# Shaping a minibinder against PqqA binding protein

A proline in a short loop between two strands is the landmark of this site on the target, PqqA binding protein from Pseudomonadota. The site continues along a strand edge and onto a group of helices.

Target sequence: MNGPSLATTVVPRVGAGFRLQWEPAQDAHVLLYPEGMVKLNPSAGEIMKRCDGERSLGAIVNELETVFNAQGLHGDVEAFVRMAGQQRWLQWD

Starting binder, 91 residues: SNVSLKDFLDSLRNQKKGIEIYPFNTPEIAIKFFIKHLEKIGADSEEAKKVKRDWKKMSIDEALNALRKLLRENGSYPKLWNLEQYMKKRQ

Computed backbone of the complex, before any changes:
Amino acid sequence: MNGPSLATTVVPRVGAGFRLQWEPAQDAHVLLYPEGMVKLNPSAGEIMKRCDGERSLGAIVNELETVFNAQGLHGDVEAFVRMAGQQRWLQWD
Amino acid sequence: SNVSLKDFLDSLRNQKKGIEIYPFNTPEIAIKFFIKHLEKIGADSEEAKKVKRDWKKMSIDEALNALRKLLRENGSYPKLWNLEQYMKKRQ
């Protein structure tokens, strides 16, 4: 749990080779890639649909806290973004 | 958003739960997916025609390996990663 923190100013986007899509048959967002599909859980879908290469991590967290009327999401959202980067589902410069 | 606060928070707090990775484990689905993509990019070499025609007579591993090779040779690995055209035709 002690991985390096991400700056709130990083601007994540869906990784090269993945396509984020709502899939009615799965009732979920999915990541499509040439050799398969990743079915996302609800929070992963909500986070990744906001990873458009224009919103910073901080902006994504603020939007999620507003939409869900919640507080204190930064640590968990950052942990997801860091894990998704390791999986190459997300990337940033 | 159709996602409830409870479902959002539960999955956020246990981030691996409910994430499922499906390599194309139904080999026929994977083969048809790759054949459809070769058609979309206009890959019409004799090898591509043979695999499209004969894949049911090949072993699954042979068919998938041949299709992956054809996709790479046609510069499709980046094109497959951009599945926008493929997904539009699924509708």

The binder began with its first helix against the target's helices and its strand paired with target Met37 and Lys39. Each design was made from the best so far, the parent sequence, which only an improvement replaced. All structures and outcomes here were computed, and none was tested experimentally.

## Design 1

The substitution was phenylalanine 8 to lysine, in the binder's first helix. The ring had rested against target Ser43, Glu46, Leu64, Phe68 and Leu73. With lysine, predicted association seemed to deteriorate. No reliable pose emerged, probably because a charged side chain suited this largely nonpolar patch poorly.

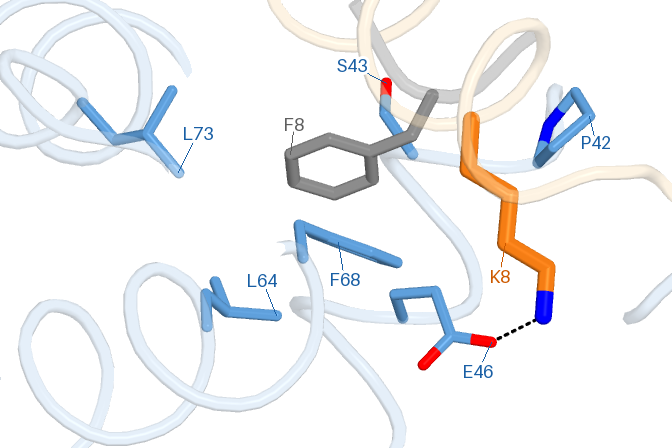
Phenylalanine 8 (gray) to lysine (orange), with target residues including Leu64, Phe68 and Leu73 in blue. Throughout, dashed lines are the polar contacts of just the one model drawn; the text goes by what most predictions agree on, which may be fewer bonds.

## Design 2

This design combined serine 1 to arginine, serine 11 to glutamate, leucine 80 to tyrosine and methionine 87 to threonine. Only the serines had made steady contacts, hydrogen bonding to target Glu46 and Ser43 respectively. Upon these substitutions, the complex was predicted to form less readily. Its geometry was uncertain. Glutamate may have crowded target Ser43, but was not tested alone.

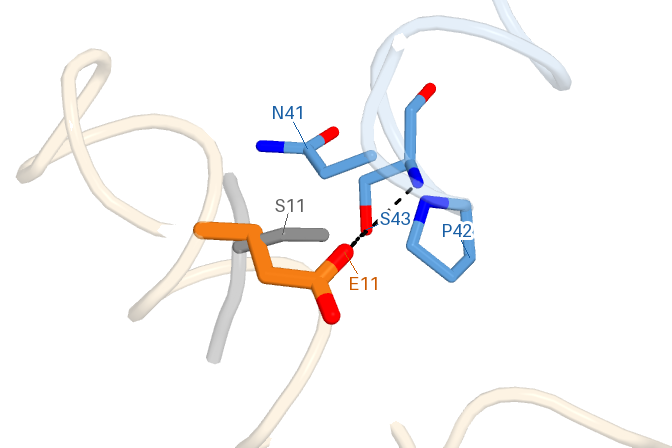
Serine 11 to glutamate, with target Asn41, Pro42 and Ser43.

## Design 3

The substitutions were aspartate 7 to arginine, phenylalanine 8 to histidine, tyrosine 22 to arginine and proline 23 to arginine. On the target, the old residues had respectively met Pro42, occupied the Phe68 patch, lain against Met37 and Lys39, and grazed Glu35 and Gly36. The effect on predicted binding was strongly positive, and this became the parent sequence.

The binder shifted. Its His8 kept only target Phe68, and its Arg22 only the backbone pairing, while its Leu12, Ile21 and Lys79 gained target Ile47, Trp89 and Glu23 respectively. The new placement may explain the gain, which no single substitution could claim.

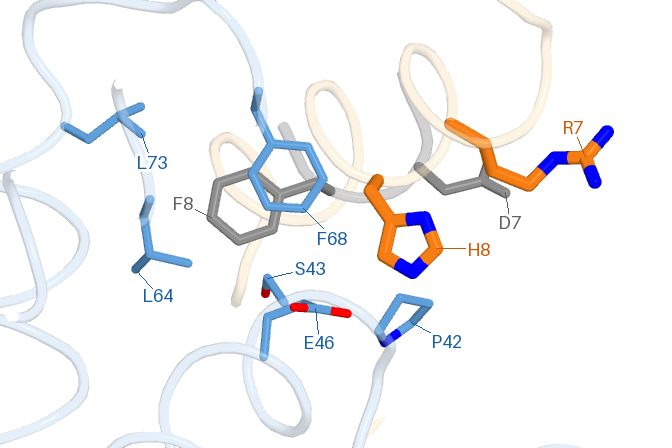
Phenylalanine 8 to histidine and aspartate 7 to arginine, with target Pro42, Glu46 and Phe68.

## Design 4

Histidine 37 to tyrosine came with proline 78 to alanine, lysine 79 to methionine and glutamine 85 to glutamate. The histidine had grazed target Glu23 and the lysine had formed a salt bridge with it, while the proline met target Gln21 and the glutamine target Pro34. Predicted binding was essentially unaffected, so the parent sequence stayed. A hydrogen bond from binder Tyr37 to target Glu23 perhaps offset the lost salt bridge.

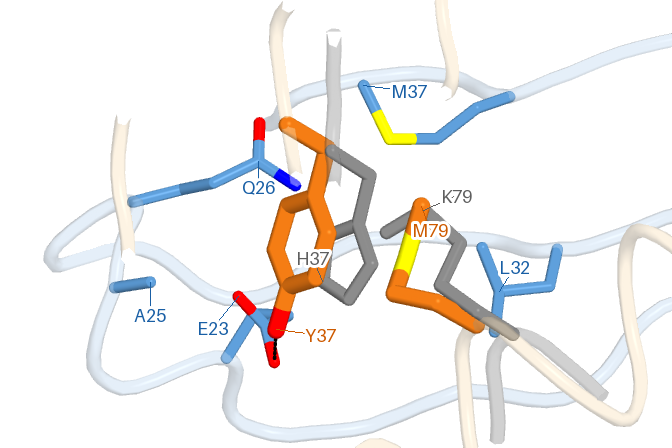
Lysine 79 to methionine and histidine 37 to tyrosine, with target Glu23 and Ala25.

## Design 5

Tryptophan 81 to tyrosine altered the binder's last helix, where the indole had lain against target Arg19, Leu32 and Tyr33. The computed affinity trailed that of the parent sequence by far. The pose moved and tyrosine only brushed target Glu23, suggesting that a smaller ring could not span the same surface.

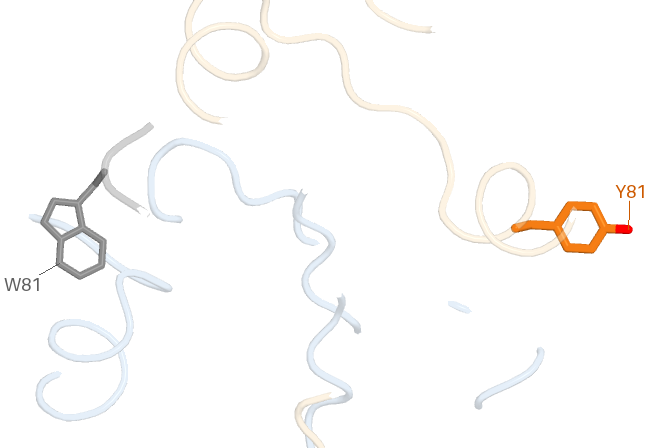
Tryptophan 81 to tyrosine, with the old binder laid onto the new pose.

## Design 6

This design joined glutamine 15 to phenylalanine, glutamate 20 to valine, arginine 23 to asparagine and lysine 40 to asparagine. On the target, the glutamine had contacted Asn41 and Phe80 and the glutamate Lys39; the other two made only glancing contact. With these substitutions, modelled association seemed to deteriorate.

Binder Phe15 added target Ala79 and Met83, but Val20 lost side-chain packing on target Lys39, and binder Asn82 lost its hydrogen bond to target Gly36. Such losses may have outweighed the gains.

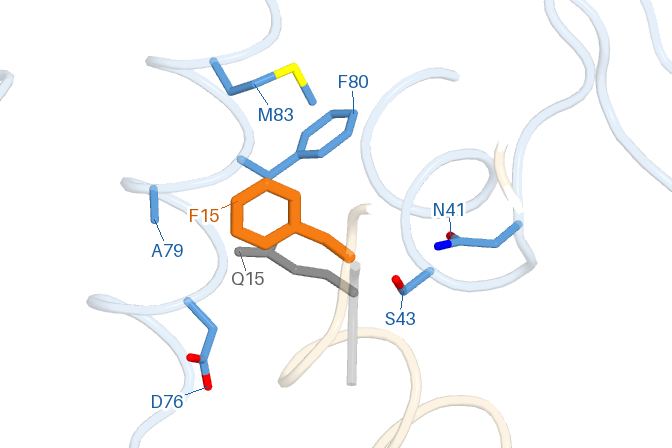
Glutamine 15 to phenylalanine, with target Ala79, Phe80 and Met83.

## Design 7

Tryptophan 81 to methionine again replaced the ring lying on target Arg19, Leu32 and Tyr33. Upon this substitution, the modelled complex formed far less readily. Methionine found no lasting contact and the binder moved. Together with tyrosine, this suggested a need for the indole's size and shape.

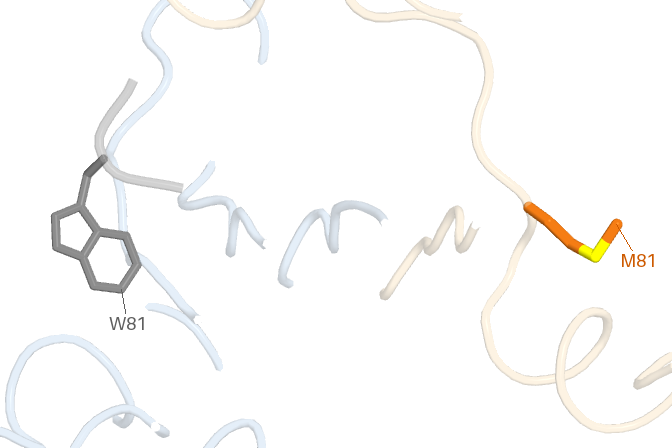
Tryptophan 81 to methionine, with the old binder superimposed on the new pose.

## Design 8

The substitutions were glutamine 15 to arginine, isoleucine 41 to glutamate, asparagine 82 to methionine and tyrosine 86 to glutamine. The asparagine had hydrogen bonded to the backbone of target Tyr33 and Gly36, binder Gln15 had met target Asn41 and Phe80, and the others were peripheral. The effect on computed binding was strongly negative.

Binder Met82 still packed but lacked those hydrogen bonds, and Arg15 hardly reached the target. Either loss could have mattered, despite a new bond from binder Gln86 to target Pro34.

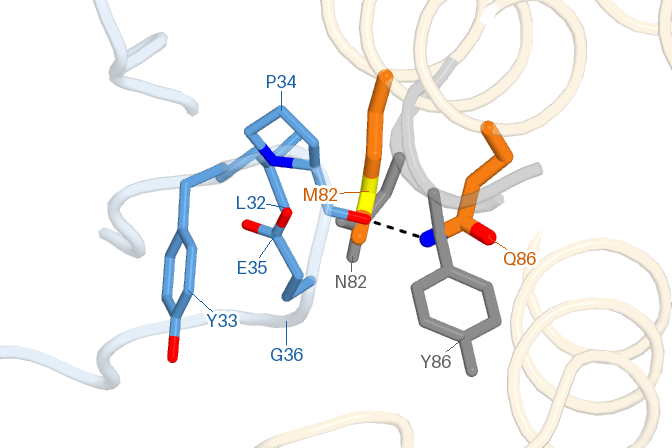
Asparagine 82 to methionine and tyrosine 86 to glutamine, with target Leu32 through Gly36.

## Design 9

Tyrosine 86 to lysine changed a last-helix residue that had only skimmed target Pro34. Predicted binding suffered greatly. The binder could not be placed with confidence, and so faint a contact did not explain the loss.

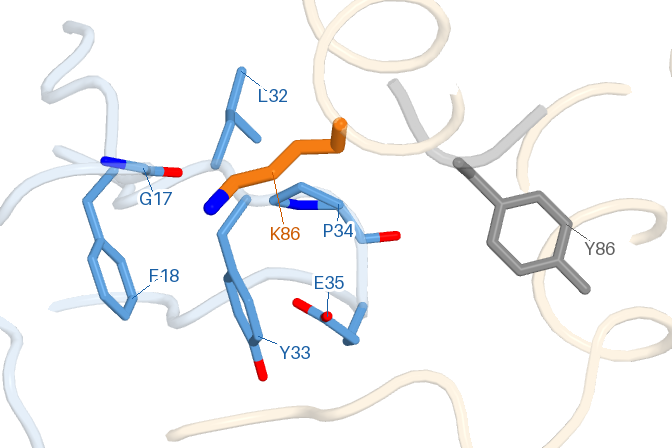
Tyrosine 86 to lysine, laid onto the earlier pose, with target Tyr33, Pro34 and Glu35.

## Design 10

Isoleucine 41 to leucine altered a second-helix side chain that had brushed target Ala25. The expected affinity trailed that of the parent sequence. Leucine made no steady target contact; the cause was unclear, though the different branching may have disturbed the binder's own packing.

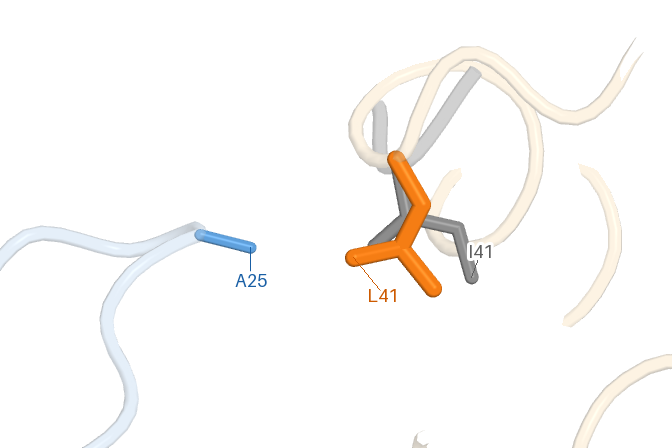
Isoleucine 41 to leucine, with target Ala25.

## Design 11

Glutamine 15 to tyrosine accompanied isoleucine 21 to tryptophan, phenylalanine 24 to leucine and glutamine 85 to tyrosine. Their target partners had been, in order, Asn41 and Phe80; Val38 and Trp89; Glu35 and Gly36; and Pro34. With these substitutions, predicted association seemed to deteriorate sharply. No dependable pose remained. Three larger side chains may have crowded the interface, or the lost ring at binder position 24 may have mattered.

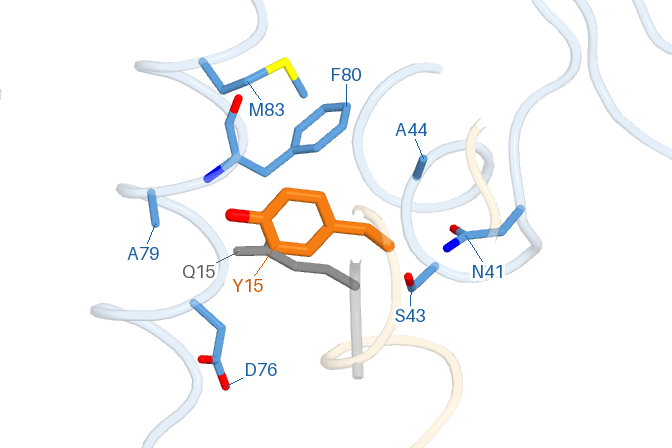
Glutamine 15 to tyrosine, with target Asn41, Asp76 and Phe80.

## Design 12

Histidine 8 to phenylalanine reversed an earlier substitution. The histidine had touched only target Phe68. Upon this reversal, the complex was predicted to form more readily, and the design became the parent sequence. The ring regained target Ser43, Glu46, Leu64 and Leu73. A nonpolar aromatic apparently suited this patch better than histidine or lysine.

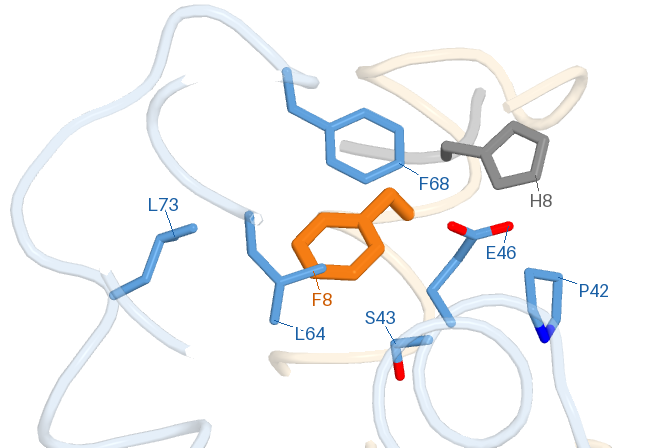
Histidine 8 to phenylalanine, with target Leu64, Phe68 and Leu73.

## Design 13

Phenylalanine 24 to serine changed the loop after the binder's strand. The phenylalanine had covered target Glu35 and Gly36 and paired with the former's backbone. The effect on predicted binding was strongly negative. No trustworthy pose was found. Glycine leaves backbone exposed for a ring to lie on, and serine was probably too small to cover it.

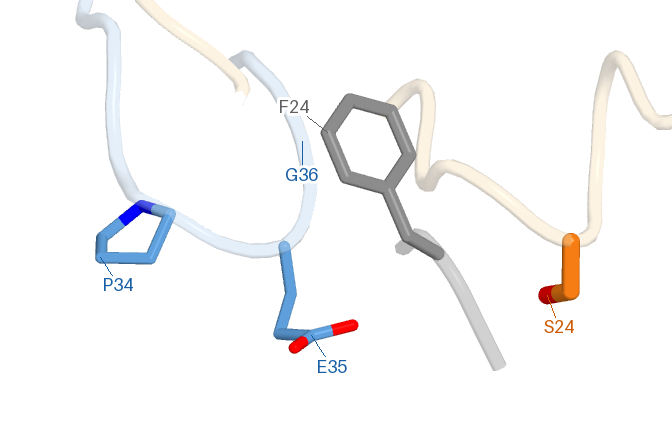
Phenylalanine 24 to serine, with target Pro34, Glu35 and Gly36.

## Design 14

Lysine 89 to asparagine replaced a last-helix residue that had lain along target Pro34 and formed a salt bridge with target Glu35. Modelled binding suffered. Asparagine hydrogen bonded to that glutamate, but presumably missed lysine's charge and reach.

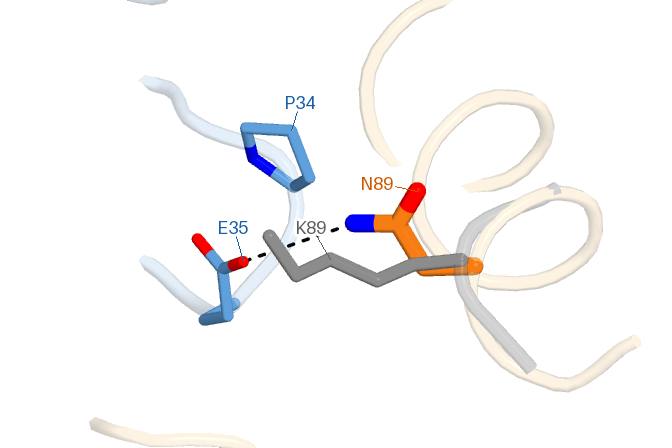
Lysine 89 to asparagine, with target Pro34 and Glu35.

## Design 15

Arginine 22 to tyrosine changed a strand residue that had held target Met37 through backbone pairing alone. The predicted affinity exceeded that of the parent sequence, and the substitution was carried forward. Tyrosine kept the pairing and also packed against the methionine, a commonly favorable partner for aromatic rings, which likely explained the gain.

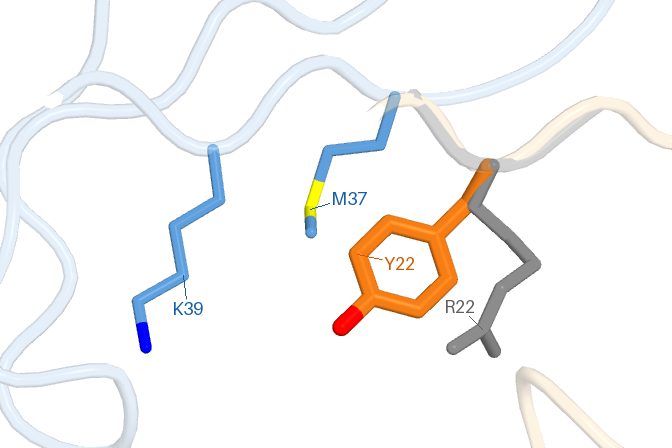
Arginine 22 to tyrosine, with target Met37 and Lys39.

## Design 16

This design combined lysine 17 to arginine, isoleucine 21 to tyrosine, lysine 40 to isoleucine and asparagine 82 to histidine. Their target partners had been, in order, Asn41; Val38; faintly Ala25 and Gln26; and Leu32, Tyr33 and Gly36. With these substitutions, computed association seemed to hold, and the parent sequence stayed. Binder His82 kept both hydrogen bonds to the target backbone, perhaps explaining why it was tolerated.

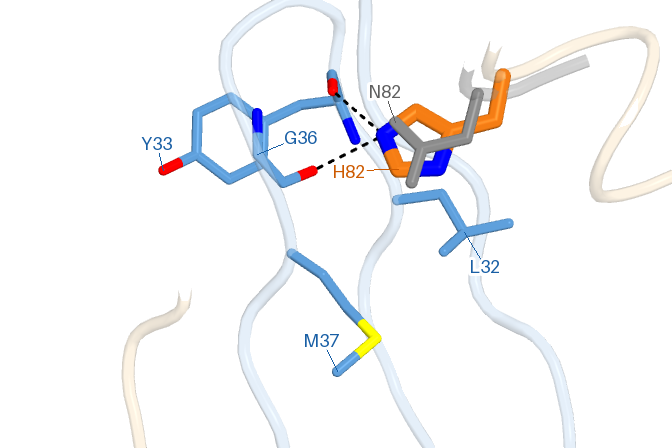
Asparagine 82 to histidine, with target Leu32, Tyr33 and Gly36.

## Design 17

The substitutions were arginine 7 to aspartate, arginine 23 to proline, asparagine 25 to aspartate and lysine 32 to glutamate. The first arginine had grazed target Pro42 and the second target Tyr33, Glu35 and Gly36; the others had no steady partner. Upon these changes, the modelled complex formed about as readily, and the parent sequence stayed. Binder Asp7 settled against target Pro42, while Pro23 remained a glancing contact, consistent with little net change.

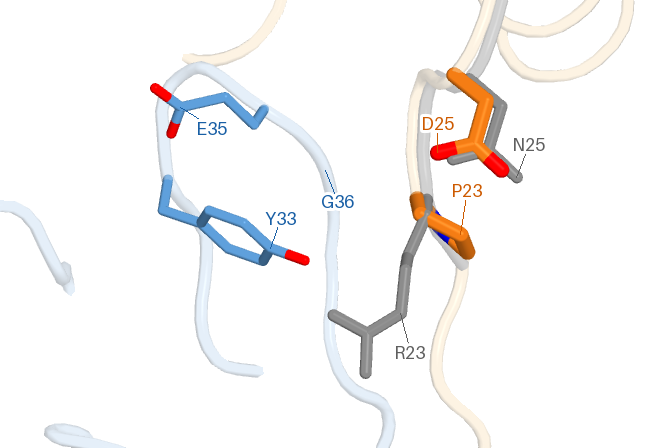
Arginine 23 to proline and asparagine 25 to aspartate, with target Tyr33, Glu35 and Gly36.

## What the predictions favored

The best overall was design 15: SNVSLKRFLDSLRNQKKGIEIYRFNTPEIAIKFFIKHLEKIGADSEEAKKVKRDWKKMSIDEALNALRKLLRENGSYPKLWNLEQYMKKRQ

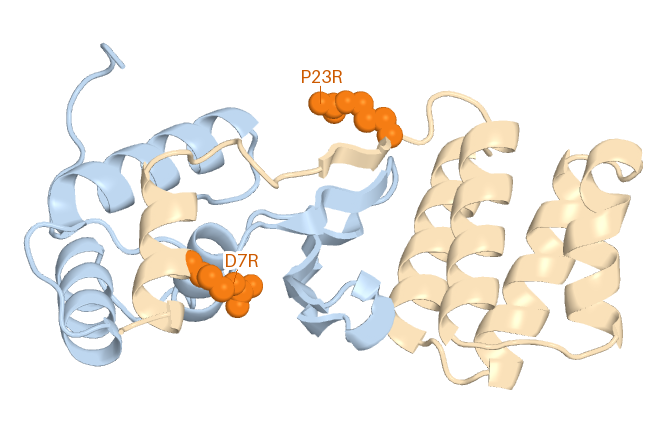
The final complex, with the target pale blue, the binder pale orange and side chains that differ from the start as orange spheres.

It was predicted to bind far better than the start, yet differed only by aspartate 7 to arginine and proline 23 to arginine. Their slight contacts did not explain this, and design 17 did about as well without them when two other substitutions were present.

Against the target's helices, the predictions favored phenylalanine at binder position 8. Along the target's strand edge, they favored backbone pairing, with tyrosine at binder position 22 and phenylalanine at 24. Around the target's Pro34 loop, they favored a binder with tryptophan at 81, lysine at 89 and, less certainly, a hydrogen bond donor such as asparagine or histidine at 82.

They disfavored lysine or histidine at binder position 8, smaller side chains at 24 or 81, and loss of the salt bridge to target Glu35. They also favored keeping binder Ile41 and Tyr86, although both scarcely reached the target.